# Substitutions in a minibinder against a Burkholderia ATPase

The target was an ATPase from Burkholderia, possibly a single domain of it.

Target sequence: MRFRDNAPVGYTCPDIDAIISILEGVADRLDEVASQIDSTALSVQTEDLGTQAANLRQAFEGRSSALEKLRAANDALRDWGNKECERADDAEKEMNRLRDEIRDLEST

Starting binder: GKSPEELLAAFRALSREEQREVIRRAAERGRVRQALVFRRVLLSQEARDLREELAEVYAEGGDPRKAGKIIRRIADINDEILDILEELIA

In silico complex, binder last:
Amino acid sequence: MRFRDNAPVGYTCPDIDAIISILEGVADRLDEVASQIDSTALSVQTEDLGTQAANLRQAFEGRSSALEKLRAANDALRDWGNKECERADDAEKEMNRLRDEIRDLEST
Amino acid sequence: GKSPEELLAAFRALSREEQREVIRRAAERGRVRQALVFRRVLLSQEARDLREELAEVYAEGGDPRKAGKIIRRIADINDEILDILEELIA
Repeated sequence: MRFRDNAPVGYTCPDIDAIISILEGVADRLDEVASQIDSTALSVQTEDLGTQAANLRQAFEGRSSALEKLRAANDALRDWGNKECERADDAEKEMNRLRDEIRDLEST
Repeated sequence: GKSPEELLAAFRALSREEQREVIRRAAERGRVRQALVFRRVLLSQEARDLREELAEVYAEGGDPRKAGKIIRRIADINDEILDILEELIA
């Protein structure tokens, strides 16, 4: 009956795998959308004839919607980061509460 | 004379410090779209570095404060990338 109390903690949590997967998915989607925009932006020397402006607008059509979805996904990532910091704060508060409780018990 | 793909490949081959200098010079020369694209690439590389750092944090036990701070830094970089991309398509 040795070491049962030393069972692994935390690292097998599905939330960790989900976070890594979400971060990589957002990065992959950002790179995909960015590569479509980067190539067009770099090929511009033409600023402009009216026809060239229309062609650029058509080439970029739909990208604004993709960027809005990525912004929302990124906001969710930020909220998750905030929740991890909140978990750390809550754990510290609970640890302090238990220390105080032990100290009170020892004084009686 | 180089294609967009060749320019981006050459930029990625530079060190981070060289990349920052290239961005600065492009901006000084009025090549605003080029400076923005290069900055977007540099930011993506920095975000990837932070994802590697996050993986190390989880391998070391998953300290939620360290992980949370890194995730927020990644989200800040992603917001800057999104701002650049929105400007490029405006």

Nothing was measured in a lab: every structure was a computed prediction, and each effect was judged from the predicted interface.

## Design 1: I71M/L85K

Binder I71 rested on target G81, and binder L85 on target A34, I37 and L67. Computed binding went down sharply, so the starting design stayed. The methionine added target L77, W80 and E84, while the lysine left L67 and hydrogen-bonded to the target L30 backbone. A charge in this nonpolar patch was probably costly, though neither substitution was tested alone.

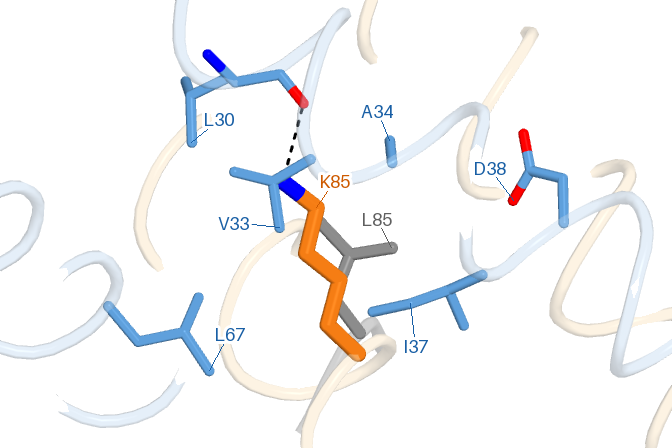
L85K near target L30, A34, I37 and L67, with the old side chain gray, the new one orange and target residues blue. Each close-up shows one of several predicted models, with close polar atoms joined by dashes; some don't hold up in repeat predictions, and the text doesn't count them.

## Design 2: R51L/R65I/A75E

Binder R51 touched target L23, R65 formed salt bridges with target D89 and E92, and the A75 backbone hydrogen-bonded to target N74 and R78. Computed binding went down, and the substitutions were dropped. The binder sat differently, with its L51 still on target L23 and its E75 paired with target R71. Losing both salt bridges at position 65 may have allowed the move.

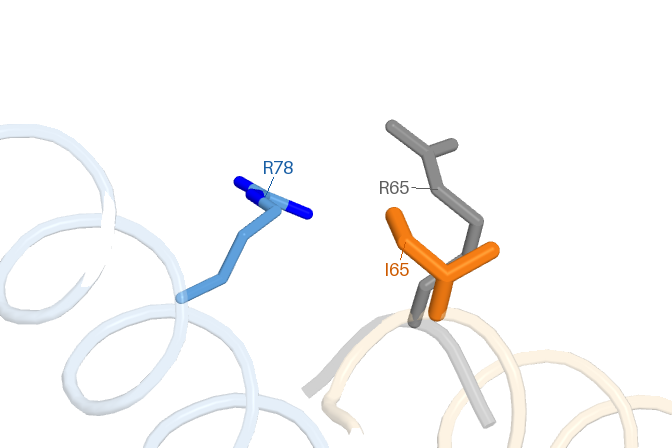
R65I near target R78, with the old binder laid onto the new pose.

## Design 3: G1S/I70V

Neither binder G1, in a loop, nor I70, in helix 4, consistently touched the target. Computed binding was about unchanged, and neither substitution was kept. The replacements made no steady contacts either, which likely explained the tolerance.

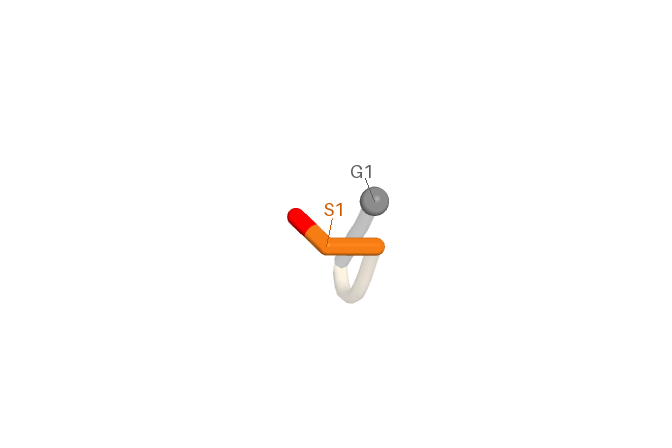
G1S, with no target residue close enough to draw.

## Design 4: R33N/R72L

Binder R33 grazed target A41, while R72 touched target G81 and hydrogen-bonded to N82. Computed binding held roughly level, so the starting design remained. The asparagine settled against target A41, and the leucine against target R78 and G81. The lost hydrogen bond appeared dispensable, or was offset by this packing.

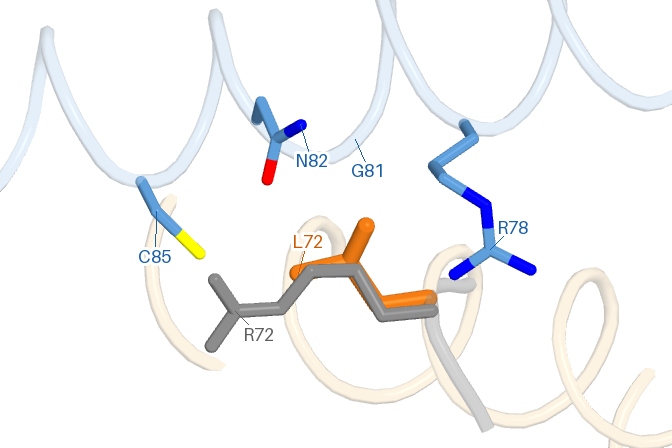
R72L beside target R78, G81, N82 and C85.

## Design 5: A10E/Q34Y

Binder A10, in helix 1, had no steady target contact; Q34, in helix 3, lay against target L42. Computed binding went up, making this the best design so far. The glutamate gained no partner, the tyrosine stayed on target L42, and binder R33 packed against target A41. An aromatic ring may cover the leucine better than an amide, though the two substitutions were not separated.

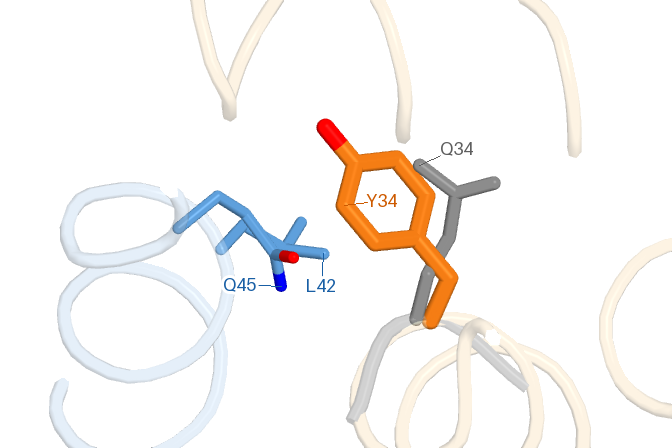
Q34Y beside target L42 and Q45.

## Design 6: G68T/I71N/I89W

Along helix 4, binder G68 grazed target G81, E84 and C85, I71 touched target G81, and I89 nestled among target I37, F60, R63 and S64. Computed binding fell steeply, and the set was discarded. The binder could not be placed reliably, so contacts offered no explanation. Crowding by the threonine or tryptophan was one possibility.

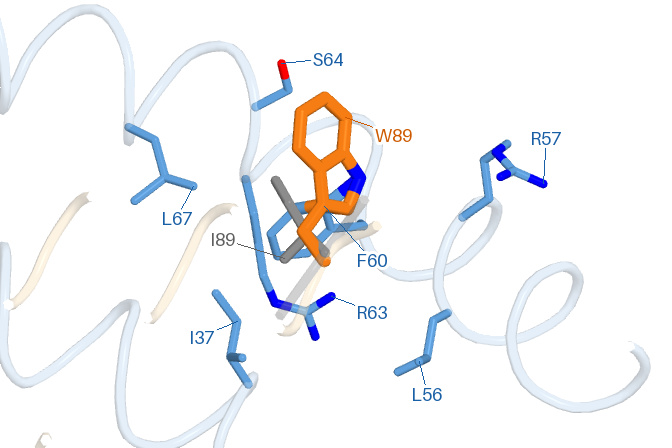
I89W near target I37, F60, R63 and S64.

## Design 7: A75Q/I89S

Binder A75 sat close to target N74 and R78, and I89 occupied the patch around target I37 and F60. This pair sent computed binding far down and was not kept. The glutamine added target L77, but the serine retained only target F60. A small polar side chain probably left that patch poorly covered, though the glutamine may also have contributed.

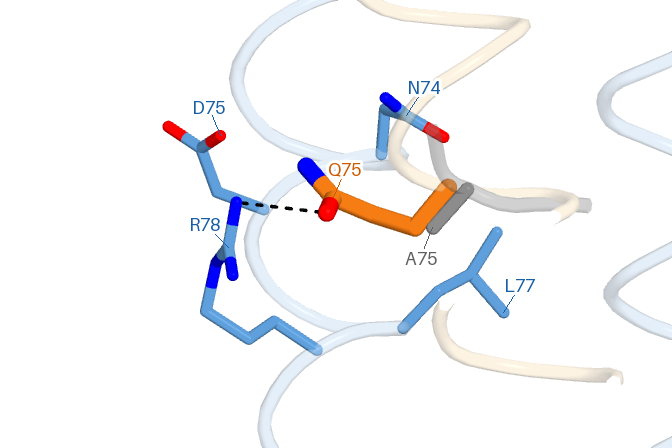
A75Q beside target N74, D75, L77 and R78.

## Design 8: I71F/R72Q/L82P

Binder I71 touched target G81, R72 met target G81, N82 and C85, and L82 lay among target L30, L67, L70 and R71. A large drop in computed binding ruled the design out. The phenylalanine reached target I16, I19, L23 and W80, and the glutamine held target N82, but the proline lost target L67 and L70. Lacking a backbone NH, proline may also have distorted helix 4.

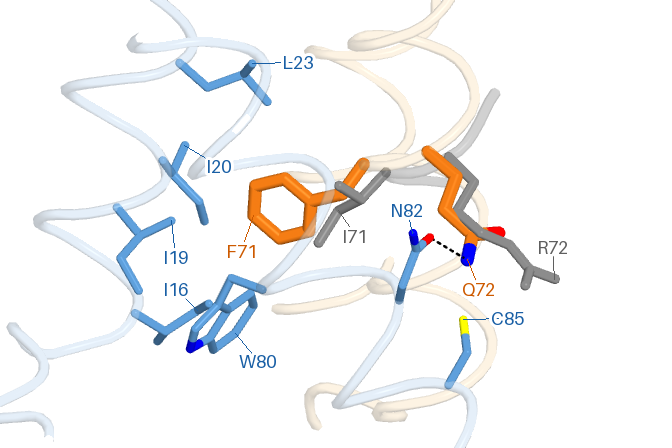
I71F/R72Q near target I16, I19, L23, W80 and N82.

## Design 9: P4Y/L82Q

Binder P4, in helix 1, touched target L42, while L82 contacted three target leucines and R71. Computed binding declined, leaving design 5 in place. The tyrosine hydrogen-bonded to target D38, and the glutamine to the target L67 backbone, while binder L8 lost target L42. The new bonds may not have repaid the cost of burying an amide among leucines.

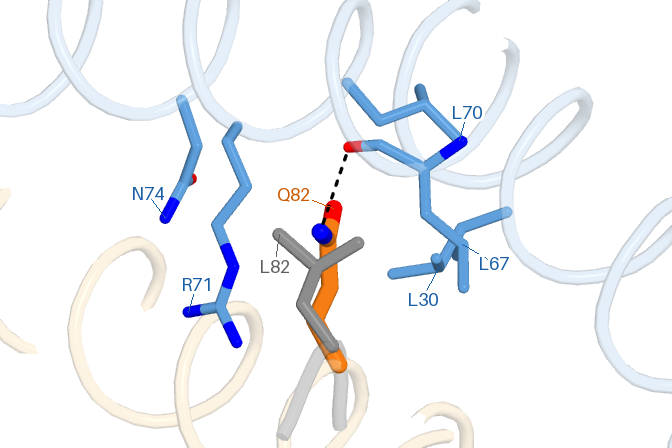
L82Q among target L30, L67, L70 and R71.

## Design 10: R33K/P64A/A75R

Binder R33 hydrogen-bonded to the target backbone at A41 and V44, P64 touched target A88, and A75 lay against target R78. Computed binding went far down, and all three were dropped. The lysine lost those hydrogen bonds, and the alanine added target E84. The new arginine paired with target D75 but approached target R78, which lost its salt bridge to binder D76. Charge repulsion plausibly contributed.

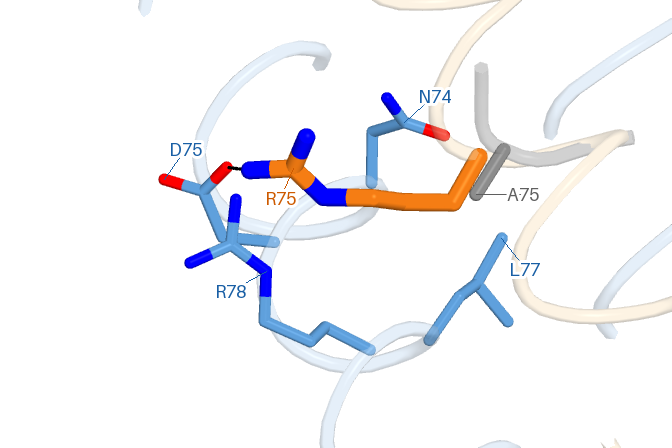
A75R beside target N74, D75, L77 and R78.

## Design 11: R51Y/L82R

Binder R51 leaned on target L23, and L82 filled the target's leucine cluster. Computed binding dropped heavily, so neither substitution survived. The tyrosine added target E24 and A27, whereas the new arginine lost target L30 and L70 and sat near target R71. Exchanging nonpolar packing for neighboring positive charges was the likelier cause.

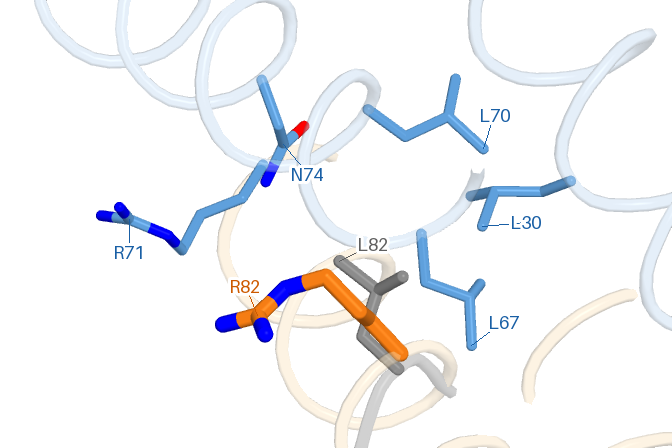
L82R near target L30, L67, L70 and R71.

## Design 12: A26D/A67W/I70V

Binder A26, in helix 2, and A67 and I70, in helix 4, all lacked steady target contacts. Computed binding rose, and this became the best design so far. Of the three, only the tryptophan engaged the target, at C13, P14, I19, W80 and E84. Binder Y58 and G61 also gained hydrogen bonds to the target backbone at P14 and R4, respectively. The large ring probably extended the interface into unused space. It was not tested alone, although I70V had appeared neutral in design 3.

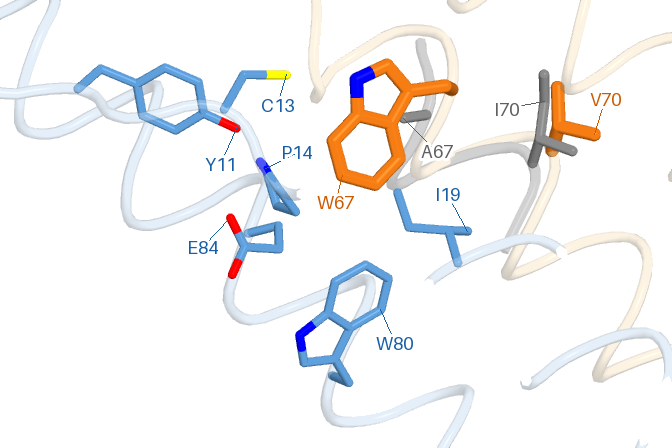
A67W/I70V near target C13, P14, I19, W80 and E84.

## Design 13: D76P/D83E

Binder D76 and D83 formed salt bridges with target R78 and R71, respectively. Against design 12, computed binding went down, and the pair was discarded. The proline had no steady contact, and the glutamate only brushed target R71. Lost charge pairing, helix strain from proline, or both could have been responsible.

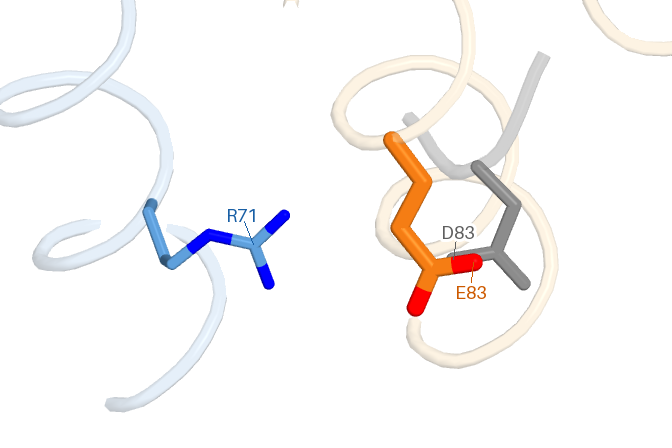
D83E beside target R71.

## Design 14: P64Q/G68H/L85M

Binder P64 contacted target F3, Y11, E84 and A88, G68 grazed target C85, and L85 covered target A34, I37 and L67. Computed binding decreased, so design 12 stood. The histidine met target G81, E84 and C85, and the methionine added target V33, but the glutamine lost all steady contact. Removing the proline's compact packing may have outweighed the additions.

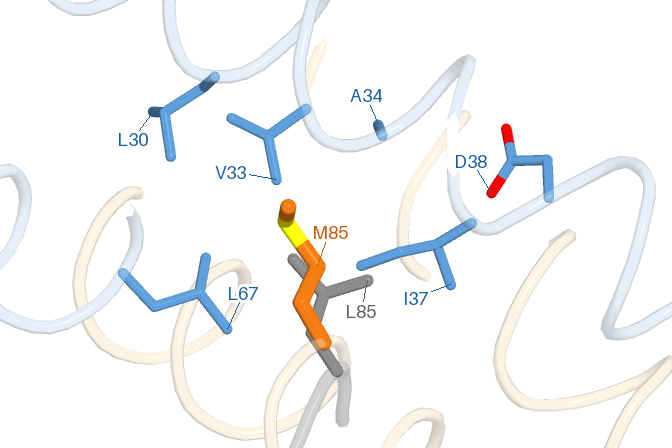
L85M among target V33, A34, I37 and L67.

## Design 15: Y58W/A75Q/L85H

Binder Y58 touched target R4, C13, I16 and I19 and hydrogen-bonded to the P14 backbone. Binder A75 adjoined target R78, and L85 covered the patch around target I37. Computed binding fell a long way, and nothing was kept. The new tryptophan lost target R4, P14 and I19, while the glutamine and histidine kept their neighbors. Losing the tyrosine hydroxyl and burying a polar histidine were plausible costs; A75Q had also featured in design 7's large drop.

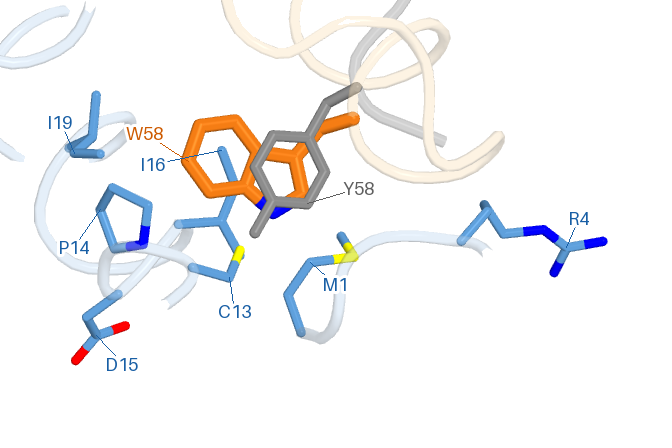
Y58W near target M1, R4, C13, P14 and I16.

## Design 16: V37I/R65V

Binder V37 touched target D38 and L42, while R65 lay on target A88 and paired with D89 and E92. Computed binding moved down, and both substitutions were set aside. The isoleucine added target A41, but the new valine kept only target A88. As in design 2, the missing salt bridges were a likely cause.

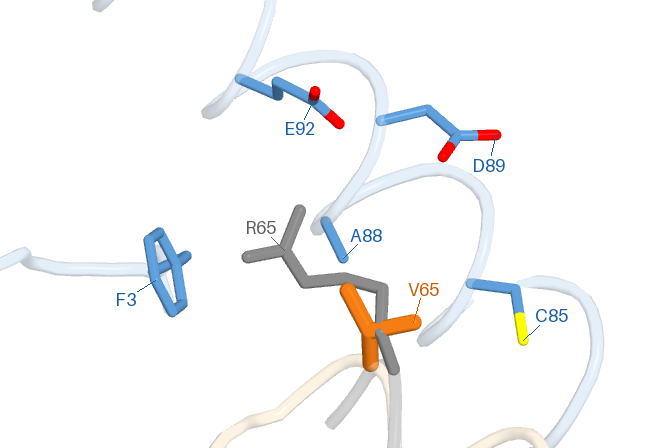
R65V near target A88, D89 and E92.

## Design 17: R33T/R40L

In helix 3, binder R33 hydrogen-bonded to the target A41 backbone, and R40 bridged target D31 and D38. The design was rejected after a steep fall in computed binding. The threonine still touched target A41, while the leucine merely grazed target D38. Since design 4 had tolerated losing binder R33, the broken salt bridges probably mattered more.

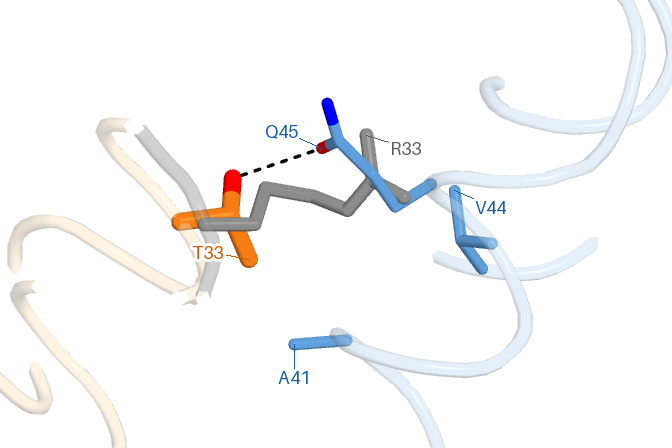
R33T beside target A41, V44 and Q45.

## Design 18: R33E/R40E/I71K

Binder R33 and R40 engaged the target between D31 and V44, and I71 rested on target L77 and W80. Computed binding went down sharply, and the set was not adopted. The binder shifted, and neither glutamate held a contact, although the lysine paired with target E84. Target D31 and D38 probably repelled the reversed charge at binder position 40.

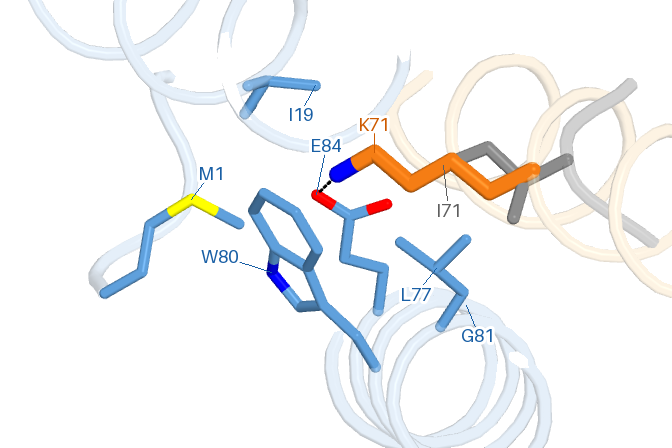
I71K near target L77, W80, G81 and E84.

## The final design

Design 12 was best overall, carrying A10E/A26D/Q34Y/A67W/I70V. Its computed binding was far above that of the start, and its interface was confidently predicted.

Final binder: GKSPEELLAEFRALSREEQREVIRRDAERGRVRYALVFRRVLLSQEARDLREELAEVYAEGGDPRKWGKVIRRIADINDEILDILEELIA

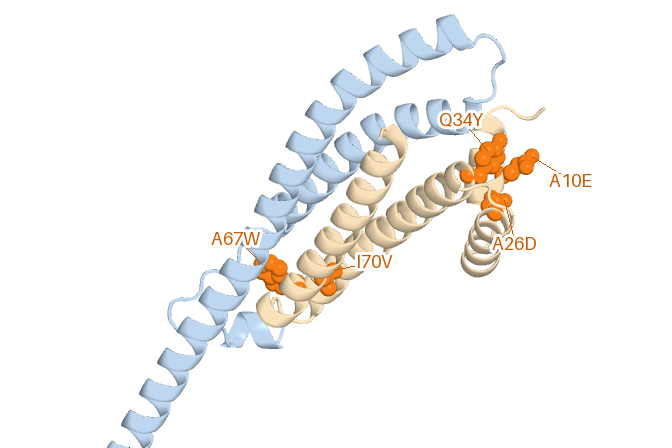
The final complex, with the target pale blue, the binder pale orange and side chains differing from the start as orange spheres.

## What this target wants from a binder

Substitutions always came in groups, so preferences at single positions were inferred.

Along binder helix 4, the predictions favored nonpolar L82, L85 and I89 against the surface formed by target L30, I37, F60, L67 and L70. They also favored a small A75, a compact P64 and a large aromatic W67 beside target P14 and W80. In helix 3, tyrosines suited positions 34 and 58.

Around this packing, the predictions favored complementary charges: binder R40 for target D31 and D38, binder R65 for target D89 and E92, and binder D76, D79, D83 and E86 for target R71 and R78.

The predictions argued against polar or charged side chains at binder positions 82, 85 and 89, larger residues at 68 and 75, proline in the middle of helix 4, and removal of those salt bridges. Extra contacts elsewhere did not rescue computed binding in designs with such changes.